A minibinder against a PerC family transcriptional regulator from Citrobacter

The surface this binder covers on its target, a PerC family transcriptional regulator from Citrobacter, is a patchwork of helices, strands and loops, where hydrophobic side chains lie among charged ones and exposed backbone. The binder is an 85-residue helical protein that meets it with its first and third helices.

Target sequence, possibly one domain of the protein: MSLLREIQEFITKNPGVASGAIAEVFASYPRMAVISTTGKLRQHGRVAFHRSGTVYRHFGSHDDLSAFLASAESAVTQPGYVGSGEPKVVRELVRKAQSLESKGLYQRAATIWLEAFRESWVCSEREEFLRCRARCLRRSKKVHMTEEGWFLAGNYVGPND

Starting binder: SSSEEAREFAEEAEAALESFNEIIRNVDKYDLGKAIRTASREIRRLSRQLERMADSGGIDPGLFEEFLFYLEQAQYYVKLFKMLQ

Predicted starting complex, target first:
Amino acid sequence: MSLLREIQEFITKNPGVASGAIAEVFASYPRMAVISTTGKLRQHGRVAFHRSGTVYRHFGSHDDLSAFLASAESAVTQPGYVGSGEPKVVRELVRKAQSLESKGLYQRAATIWLEAFRESWVCSEREEFLRCRARCLRRSKKVHMTEEGWFLAGNYVGPND
Amino acid sequence: SSSEEAREFAEEAEAALESFNEIIRNVDKYDLGKAIRTASREIRRLSRQLERMADSGGIDPGLFEEFLFYLEQAQYYVKLFKMLQ
């Protein structure tokens, strides 16, 4: 069984476990390998987590994280993570952004891609959403220039750039 | 003392991350070019501070490793700010 799966299983059995405690349990591995692997679990969305001060606490699921937050009074916002991290919410935002794109509403789609980025805690998703936003903003500029060109053709003919 | 330095690092690190979160919440309110430069300077400063704590031999090895993960997180904010431009 890989170190990644071993740590993930340990976190699932021990909701709220801190990075230091994980490193102690897996002391038979190089300490940096344990810490790096735990970080990859967070980055890839394989564990949920909450940061309080200098400590990450890890959870096998968002349900476990939500139970922790409900019992621990209002959590401090996590670095770079300003939304809930809820996969269902992220999926709905992606669906909405894609629908707006299919309708050519690129400025609105870019706004929803930004919301999806804020909501997600998964690094690869967040980066993809920002790339999608950038594409929509570029397409919005092209559509806007085309519309201005059409409006100006009736009163004024000039370059769009 | 080393425990005072570690506490100071944690306080400065938390303040920096909160300011980065505010920028993400209100992207249109901030100059992202300035945010990138400021964040990069802060990361370099915190990194040198952490090296000094390690060189003095006074920081708990487990706490040092946690602070390294904080710096990794802060570097990720810089990447995000660049992508938000």

All structures and outcomes here are computed predictions, not measurements. Every substitution is in the binder, and each variant is made from and compared with the incumbent, the best design so far.

Would L80P strengthen the binder's grip on the target? Leu80, in the binder's third helix, rests against the target's Phe117.

Result: No, the predicted grip is far weaker, and the starting design stays. The variant has no reliable placement on the target. Proline cannot donate a backbone hydrogen bond, so it probably distorts the helix as well as giving up leucine's hydrophobic reach.

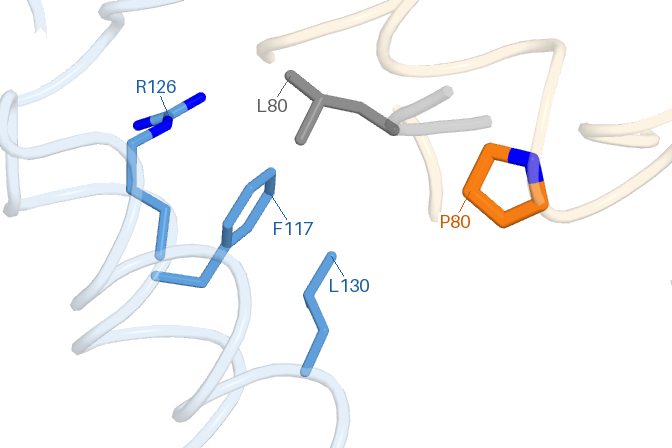
L80P overlaid on the earlier pose near Phe117, Arg126 and Leu130, with the old side chain gray, the new one orange and target residues blue. Each close-up shows one of several predicted models, with close polar atoms joined by dashes; the text counts only contacts that most of the models share.

What's the verdict on L17W, E66L and Y76V together? In the binder's first helix, Leu17 grazes the target's Arg51. In the third, Glu66 hydrogen-bonds to the backbone of target Gly20, while Tyr76 lies against target Cys123 and Glu127 and hydrogen-bonds to both.

Result: Unfavourable, with much weaker predicted binding. No convincing complex emerges. Leucine and valine cannot make the old side-chain hydrogen bonds, and tryptophan may crowd the interface, but the effects cannot be separated.

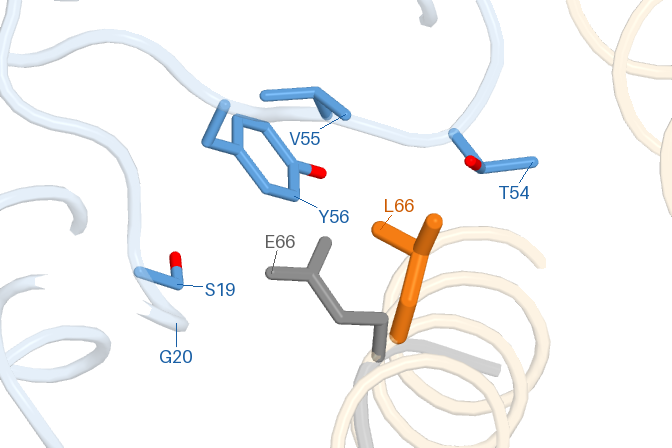
E66L overlaid on the earlier pose near the target's Ser19, Gly20 and Tyr56.

What follows from R25L, Y76A and L84Y? Binder Arg25, in the first helix, touches target Val82, and its backbone hydrogen-bonds to Arg118. Binder Tyr76 meets Cys123 and Glu127, and Leu84, near the binder's end, leans on Leu130 with a backbone hydrogen bond to Arg133.

Result: Decline. The predicted loss is large, and the binder's position becomes uncertain. Alanine may leave a gap where the ring was, or tyrosine may fit poorly beside the target's Leu130.

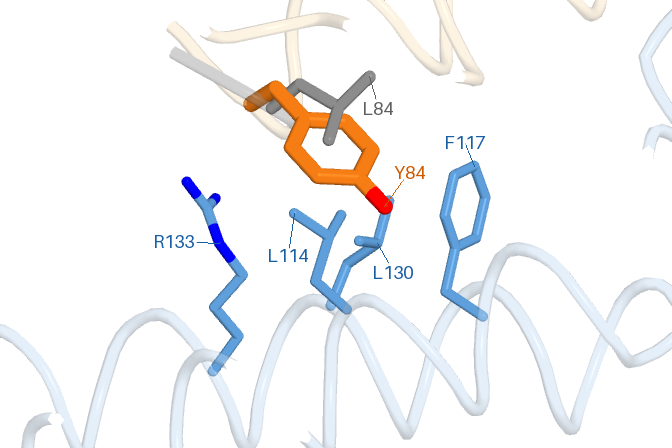
L84Y overlaid on the earlier pose near the target's Leu114, Phe117, Leu130 and Arg133.

Would A10Y, R25S and Y76L tighten the grip? Ala10, in the binder's first helix, only brushes target Thr54. Binder Arg25 contacts Val82 and Arg118, and Tyr76 contacts Cys123 and Glu127.

Result: No, predicted binding falls steeply, again without a trustworthy pose. Valine, alanine and leucine at binder position 76 have all appeared in much poorer variants. This suggests the tyrosine matters, though it never changes alone.

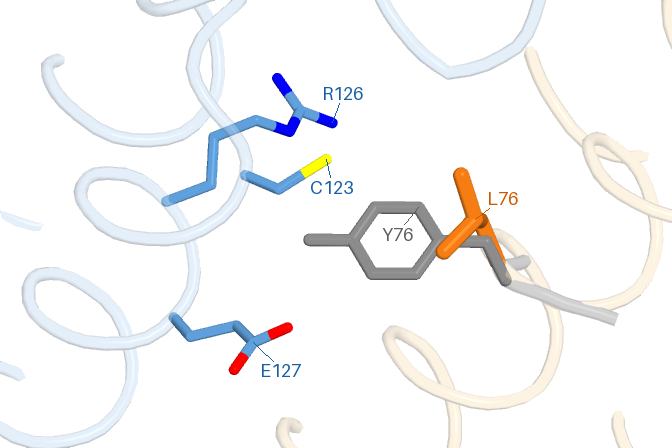
Y76L overlaid on the earlier pose near the target's Cys123, Arg126 and Glu127.

What's the verdict on E65K? Glu65, in the binder's third helix, lies along the target's Arg31, Met32 and Ile35, forming a salt bridge with Arg31.

Result: Neutral. Predicted binding is about the same, and the starting design remains the incumbent. The lysine keeps no lasting contact, so the salt bridge seems to contribute little, as is common for ion pairs exposed to water.

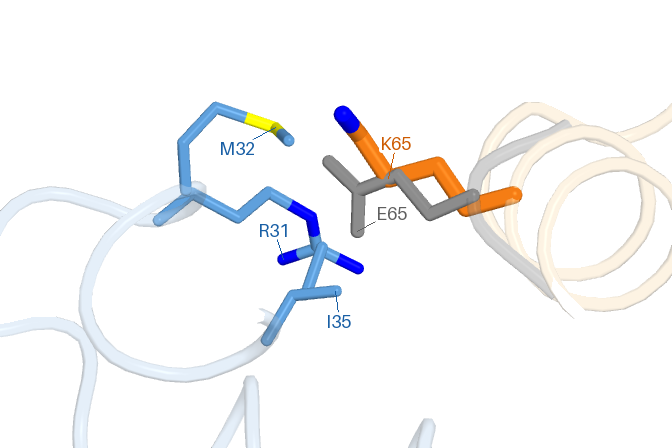
E65K beside the target's Arg31, Met32 and Ile35.

What does L80F do to binding? The binder's Leu80 has target Phe117 as its partner.

Result: Improvement. The predicted gain is large, and this variant becomes the incumbent. Phe80 keeps the contact with Phe117 and extends to the target's Arg126 and Leu130, while binder Lys79 settles against Glu127. The broad ring probably fills this patch better than leucine does. The gain comes despite the loss of hydrogen bonds from binder Gln73 to Tyr56 and from binder Tyr76 to Cys123 and Glu127, so those bonds appear dispensable.

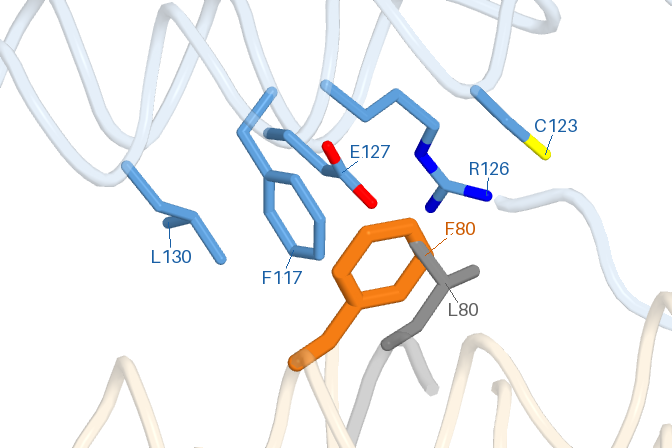
L80F among the target's Phe117, Arg126, Glu127 and Leu130.

Would E14K, G62E and E72R strengthen the hold? Glu14, in the binder's first helix, touches target Pro79 and hydrogen-bonds to the Gly53 backbone. In the third helix, Gly62 skims target Arg31, Met32 and Ile35, and Glu72 skims Gln43.

Result: No, predicted binding stays roughly where it was, so these are not kept. Lys14 has no stable partner, Glu62 meets target Ser19 and hydrogen-bonds to the Gly20 backbone, and Arg72 lies against Gln43. Binder Glu66 and Tyr70 gain polar links to target Arg51, and Pro61 reaches Ile35. Gains and losses may cancel, or all may be minor.

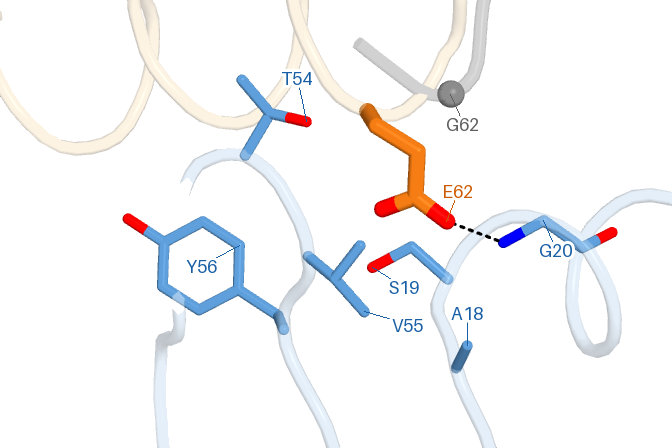
G62E near the target's Ser19, Gly20 and Thr54, with the old binder overlaid on the new pose.

What's the verdict on G62D alone? Binder Gly62 has only glancing contact with the target's Arg31, Met32 and Ile35.

Result: Neutral. Modelled binding is essentially unchanged, and the incumbent stands. Asp62 just reaches target Gly20, and binder Glu66 again forms a salt bridge with Arg51. Position 62 seems peripheral enough to accept either acidic side chain without benefit.

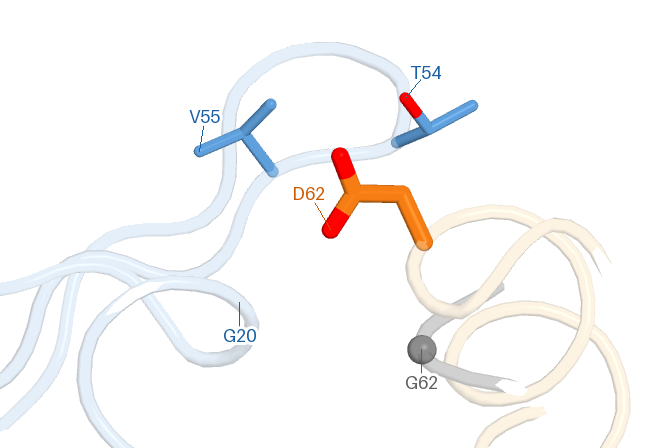
G62D near the target's Gly20, Thr54 and Val55, with the old binder overlaid on the new pose.

How does F80V affect binding? The binder's Phe80 spans target Phe117, Arg126 and Leu130.

Result: Decline. Predicted binding drops sharply, and phenylalanine stays. Valine still touches Phe117 and Leu130 but falls short of Arg126. It likely underfills the patch, and its branching next to the backbone suits a helix poorly.

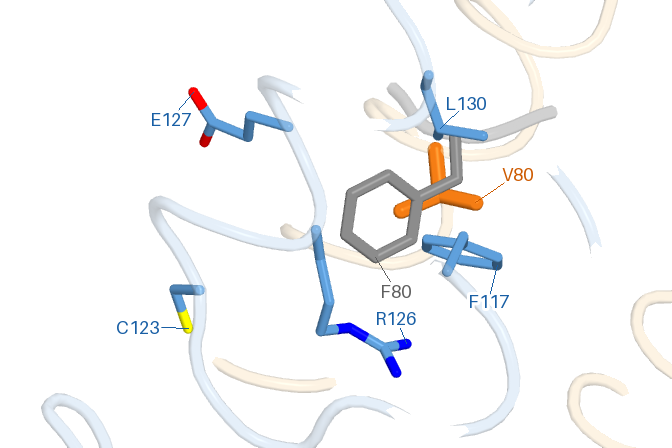
F80V among the target's Phe117, Arg126 and Leu130.

Would F67L improve the grip? Phe67, in the binder's third helix, sits against Thr54 in a target loop.

Result: No, the predicted grip is about the same, and the substitution is not kept. Leucine has no persistent target contact, while binder Glu66 and Tyr70 pick up polar links to Arg51. Either this ring adds little or the new links compensate.

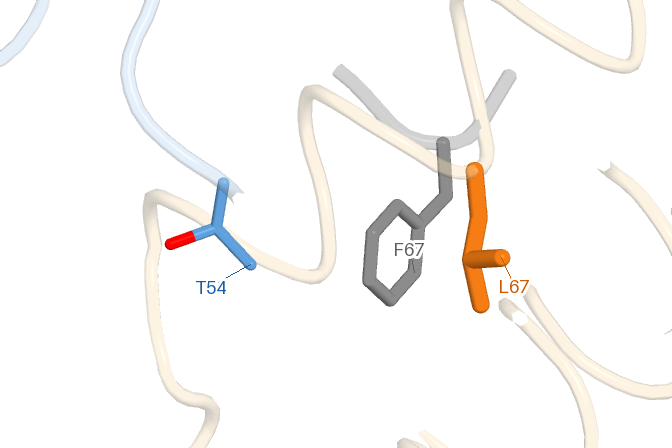
F67L beside the target's Thr54.

What's the verdict on M83K? Met83, late in the binder's third helix, lies across the target's Glu127 and Leu130.

Result: Unfavourable, with far weaker predicted binding. Lys83 still touches Leu130, and binder Tyr76 gains contact with Glu127, but the new positive charge sits near target Arg131. Repulsion and the loss of methionine's nonpolar tip probably both hurt. A nearby glutamate is no guarantee that lysine will suit a site.

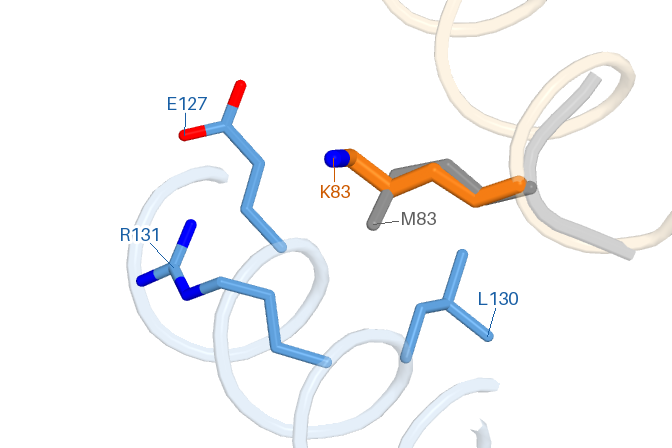
M83K near the target's Glu127, Leu130 and Arg131.

What comes of N21E, E65A and E72V? Asn21, in the binder's first helix, nestles against the target loop from Gly80 to Val82 and hydrogen-bonds to the backbone of Gln78 and Tyr81. Binder Glu65 touches Met32 and Ile35, and Glu72 grazes Gln43.

Result: Decline. Predicted binding is weaker, and the binder sits differently. Glu21 touches target Val82 and forms a salt bridge with Arg126, but the backbone bonds are gone, and neither Ala65 nor Val72 holds a contact. Losing asparagine's amide, which both donates and accepts hydrogen bonds, is a plausible but unproven cause.

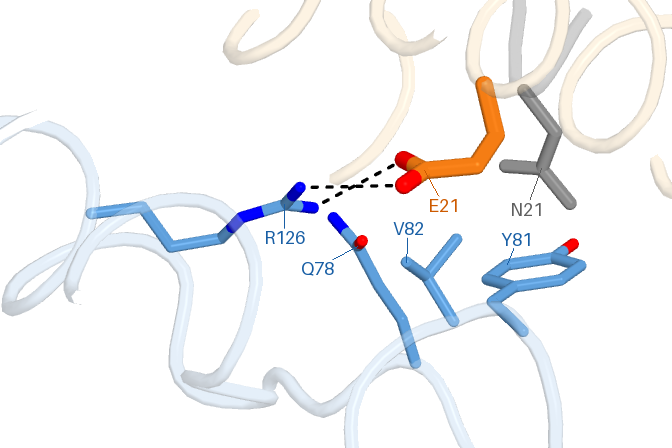
N21E near the target's Gln78, Tyr81, Val82 and Arg126, with the old binder overlaid on the new pose.

Would E66K, F69P and L84I strengthen binding? Along the binder's third helix, Glu66 hydrogen-bonds to target Ser19, Phe69 rests on Gly39 and Gln43, and Leu84 meets Leu130.

Result: No, predicted binding is much weaker, and no dependable pose is found. A mid-helix proline is a natural suspect, though lysine near the target's arginines could also contribute.

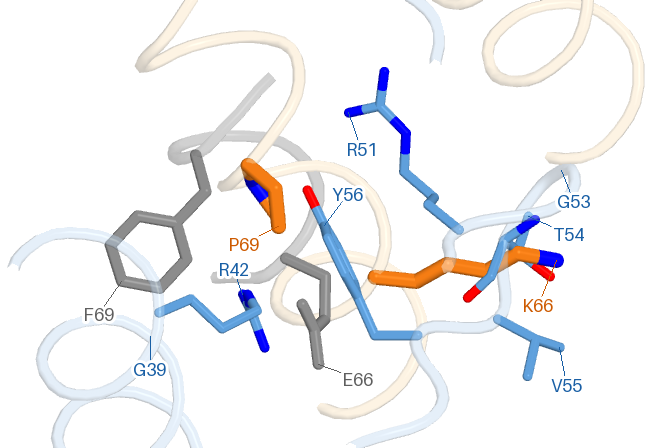
F69P and E66K overlaid on the earlier pose near the target's Gly39, Arg42, Arg51 and Tyr56.

What's the verdict on E11R, E72R and Y77N? Glu11, in the binder's first helix, has no regular target partner. In the third, Glu72 brushes target Gln43, and Tyr77 lies against target Gly80, hydrogen-bonding to its backbone.

Result: Favourable. Predicted binding improves, and all three substitutions join Phe80 in the new incumbent. Arg11 still has no partner, Arg72 only brushes Gln43, and Asn77 is just within reach of target Arg126. These contacts do not explain the gain, and no single substitution can be credited.

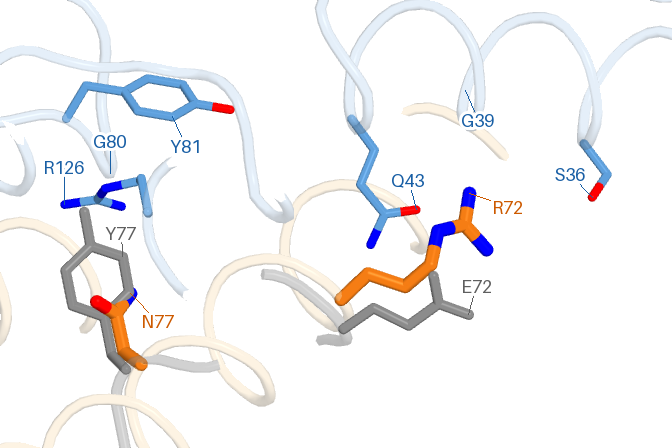
Y77N and E72R near the target's Gln43, Gly80, Tyr81 and Arg126.

What is the effect of P61W? Pro61, near the start of the binder's third helix, has slight contact with target Arg31 and Ile35.

Result: None. Predicted binding hardly moves, so proline stays. Tryptophan covers the target's Arg31, Met32 and Ile35, and binder Glu65 gains contacts with Ser19, Arg42 and Tyr56. However, binder Asn21 loses Tyr81 and Leu63 loses Thr54, so the added bulk may simply trade one set of contacts for another.

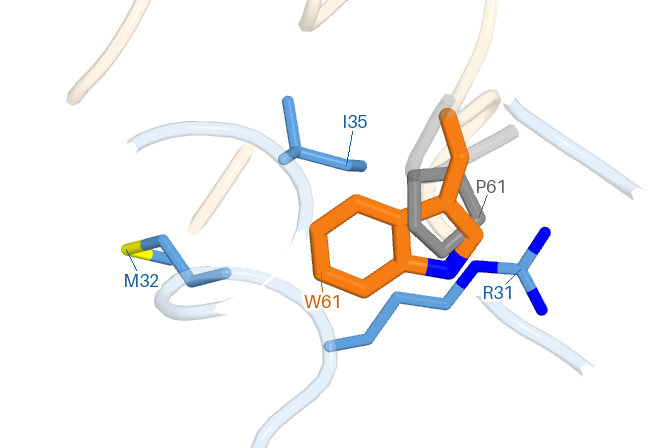
P61W beside the target's Arg31, Met32 and Ile35.

Would F80V strengthen the grip of this incumbent? Here binder Phe80 contacts the target's Phe117, Arg126, Glu127 and Leu130.

Result: No, the predicted grip is much weaker. Valine retains only Phe117. Binder Tyr76 regains its hydrogen bond to the Cys123 backbone, while Glu66 loses a salt bridge with Arg42. Seeing the same loss in both backgrounds supports the idea that this patch needs the ring's reach.

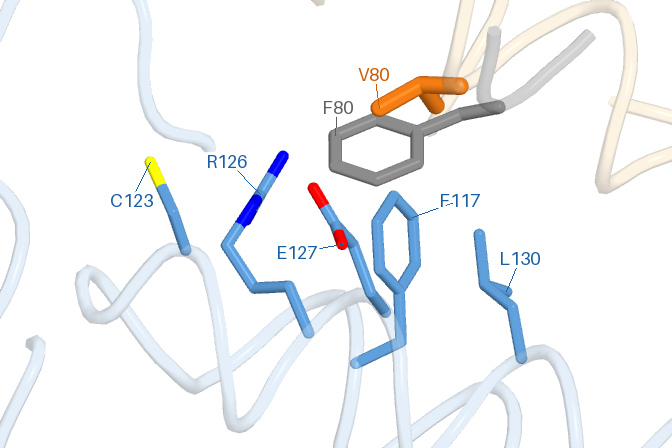
F80V near the target's Phe117, Arg126, Glu127 and Leu130.

What's the verdict on F80A? This swaps the same binder ring, lying among target Phe117, Arg126, Glu127 and Leu130, for a methyl group.

Result: Unfavourable, with weaker predicted binding, though the drop is smaller than with valine. Alanine also touches only Phe117, and binder Gln73 gains a hydrogen bond to the target's Gly80 backbone. Size alone therefore cannot set the order. Alanine's stronger preference for helices may soften the loss.

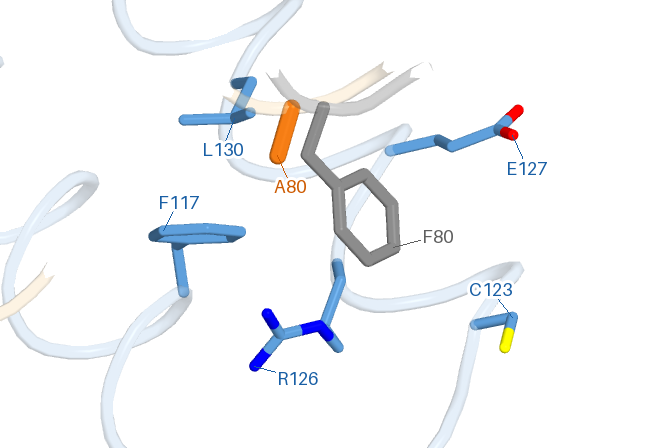
F80A near the target's Phe117, Arg126, Glu127 and Leu130.

What do F69A, Q73R and M83Q do? In the binder's third helix, Phe69 is set among target Arg42, Gln43, Phe49 and Tyr56. Binder Gln73 hydrogen-bonds to Tyr81, and Met83 covers Glu127 and Leu130.

Result: Decline. Predicted binding weakens, and the incumbent stays. Ala69 hardly reaches target Arg42. Arg73 lies against Gly80 and Tyr81 and hydrogen-bonds to the Gly80 backbone, but brings its charge near Arg51. Gln83 keeps Leu130 and hydrogen-bonds to the Glu127 backbone. The new bonds apparently fail to offset lost hydrophobic contact and possible repulsion.

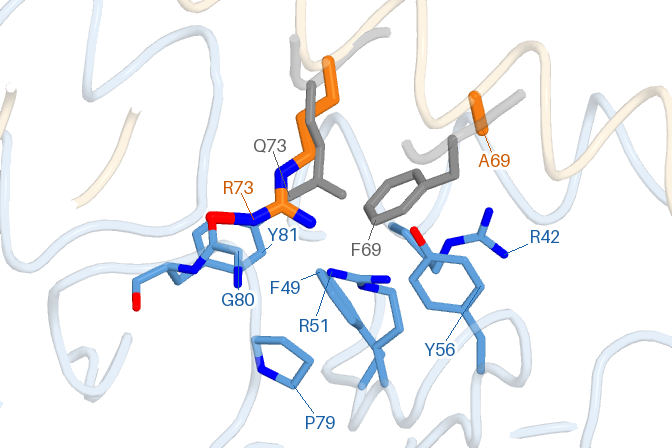
Q73R and F69A near the target's Arg42, Phe49, Arg51, Tyr56 and Tyr81.

The best design overall carries E11R, E72R, Y77N and L80F. It is predicted to bind far better than the starting binder, with a confidently modelled interface.

Final binder: SSSEEAREFAREAEAALESFNEIIRNVDKYDLGKAIRTASREIRRLSRQLERMADSGGIDPGLFEEFLFYLRQAQYNVKFFKMLQ

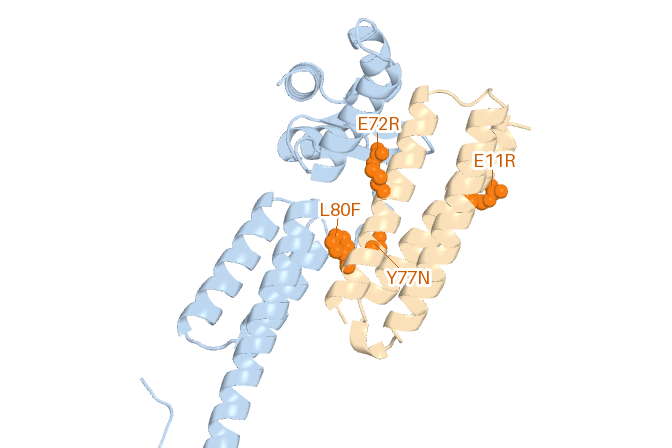
The whole final complex, with the target pale blue, the binder pale orange and side chains that differ from the start as orange spheres.

What does this target want from a binder? The predictions most clearly favour hydrophobic coverage of the patch around its Phe117 and Leu130. Phenylalanine at binder position 80 beats every alternative tried, and methionine at 83 is much preferred to lysine. The binder's Ile24, Tyr76 and Leu84 add contacts in this region, and Lys79 pairs with target Glu127.

On less direct evidence, the predictions favour keeping an aromatic ring at binder position 69 near target Phe49 and Tyr56, asparagine at 21 and arginine at 25 beside the target's Val82 loop, and glutamate at 66 near Arg42. Arg11, Arg72 and Asn77 are favoured as a set, while binder positions 61, 62, 65 and 67 tolerate the changes tried. The predictions argue against proline within the third helix, small side chains at 80 and positive charge near target Arg131, and they do not reliably reward an extra hydrogen bond or salt bridge.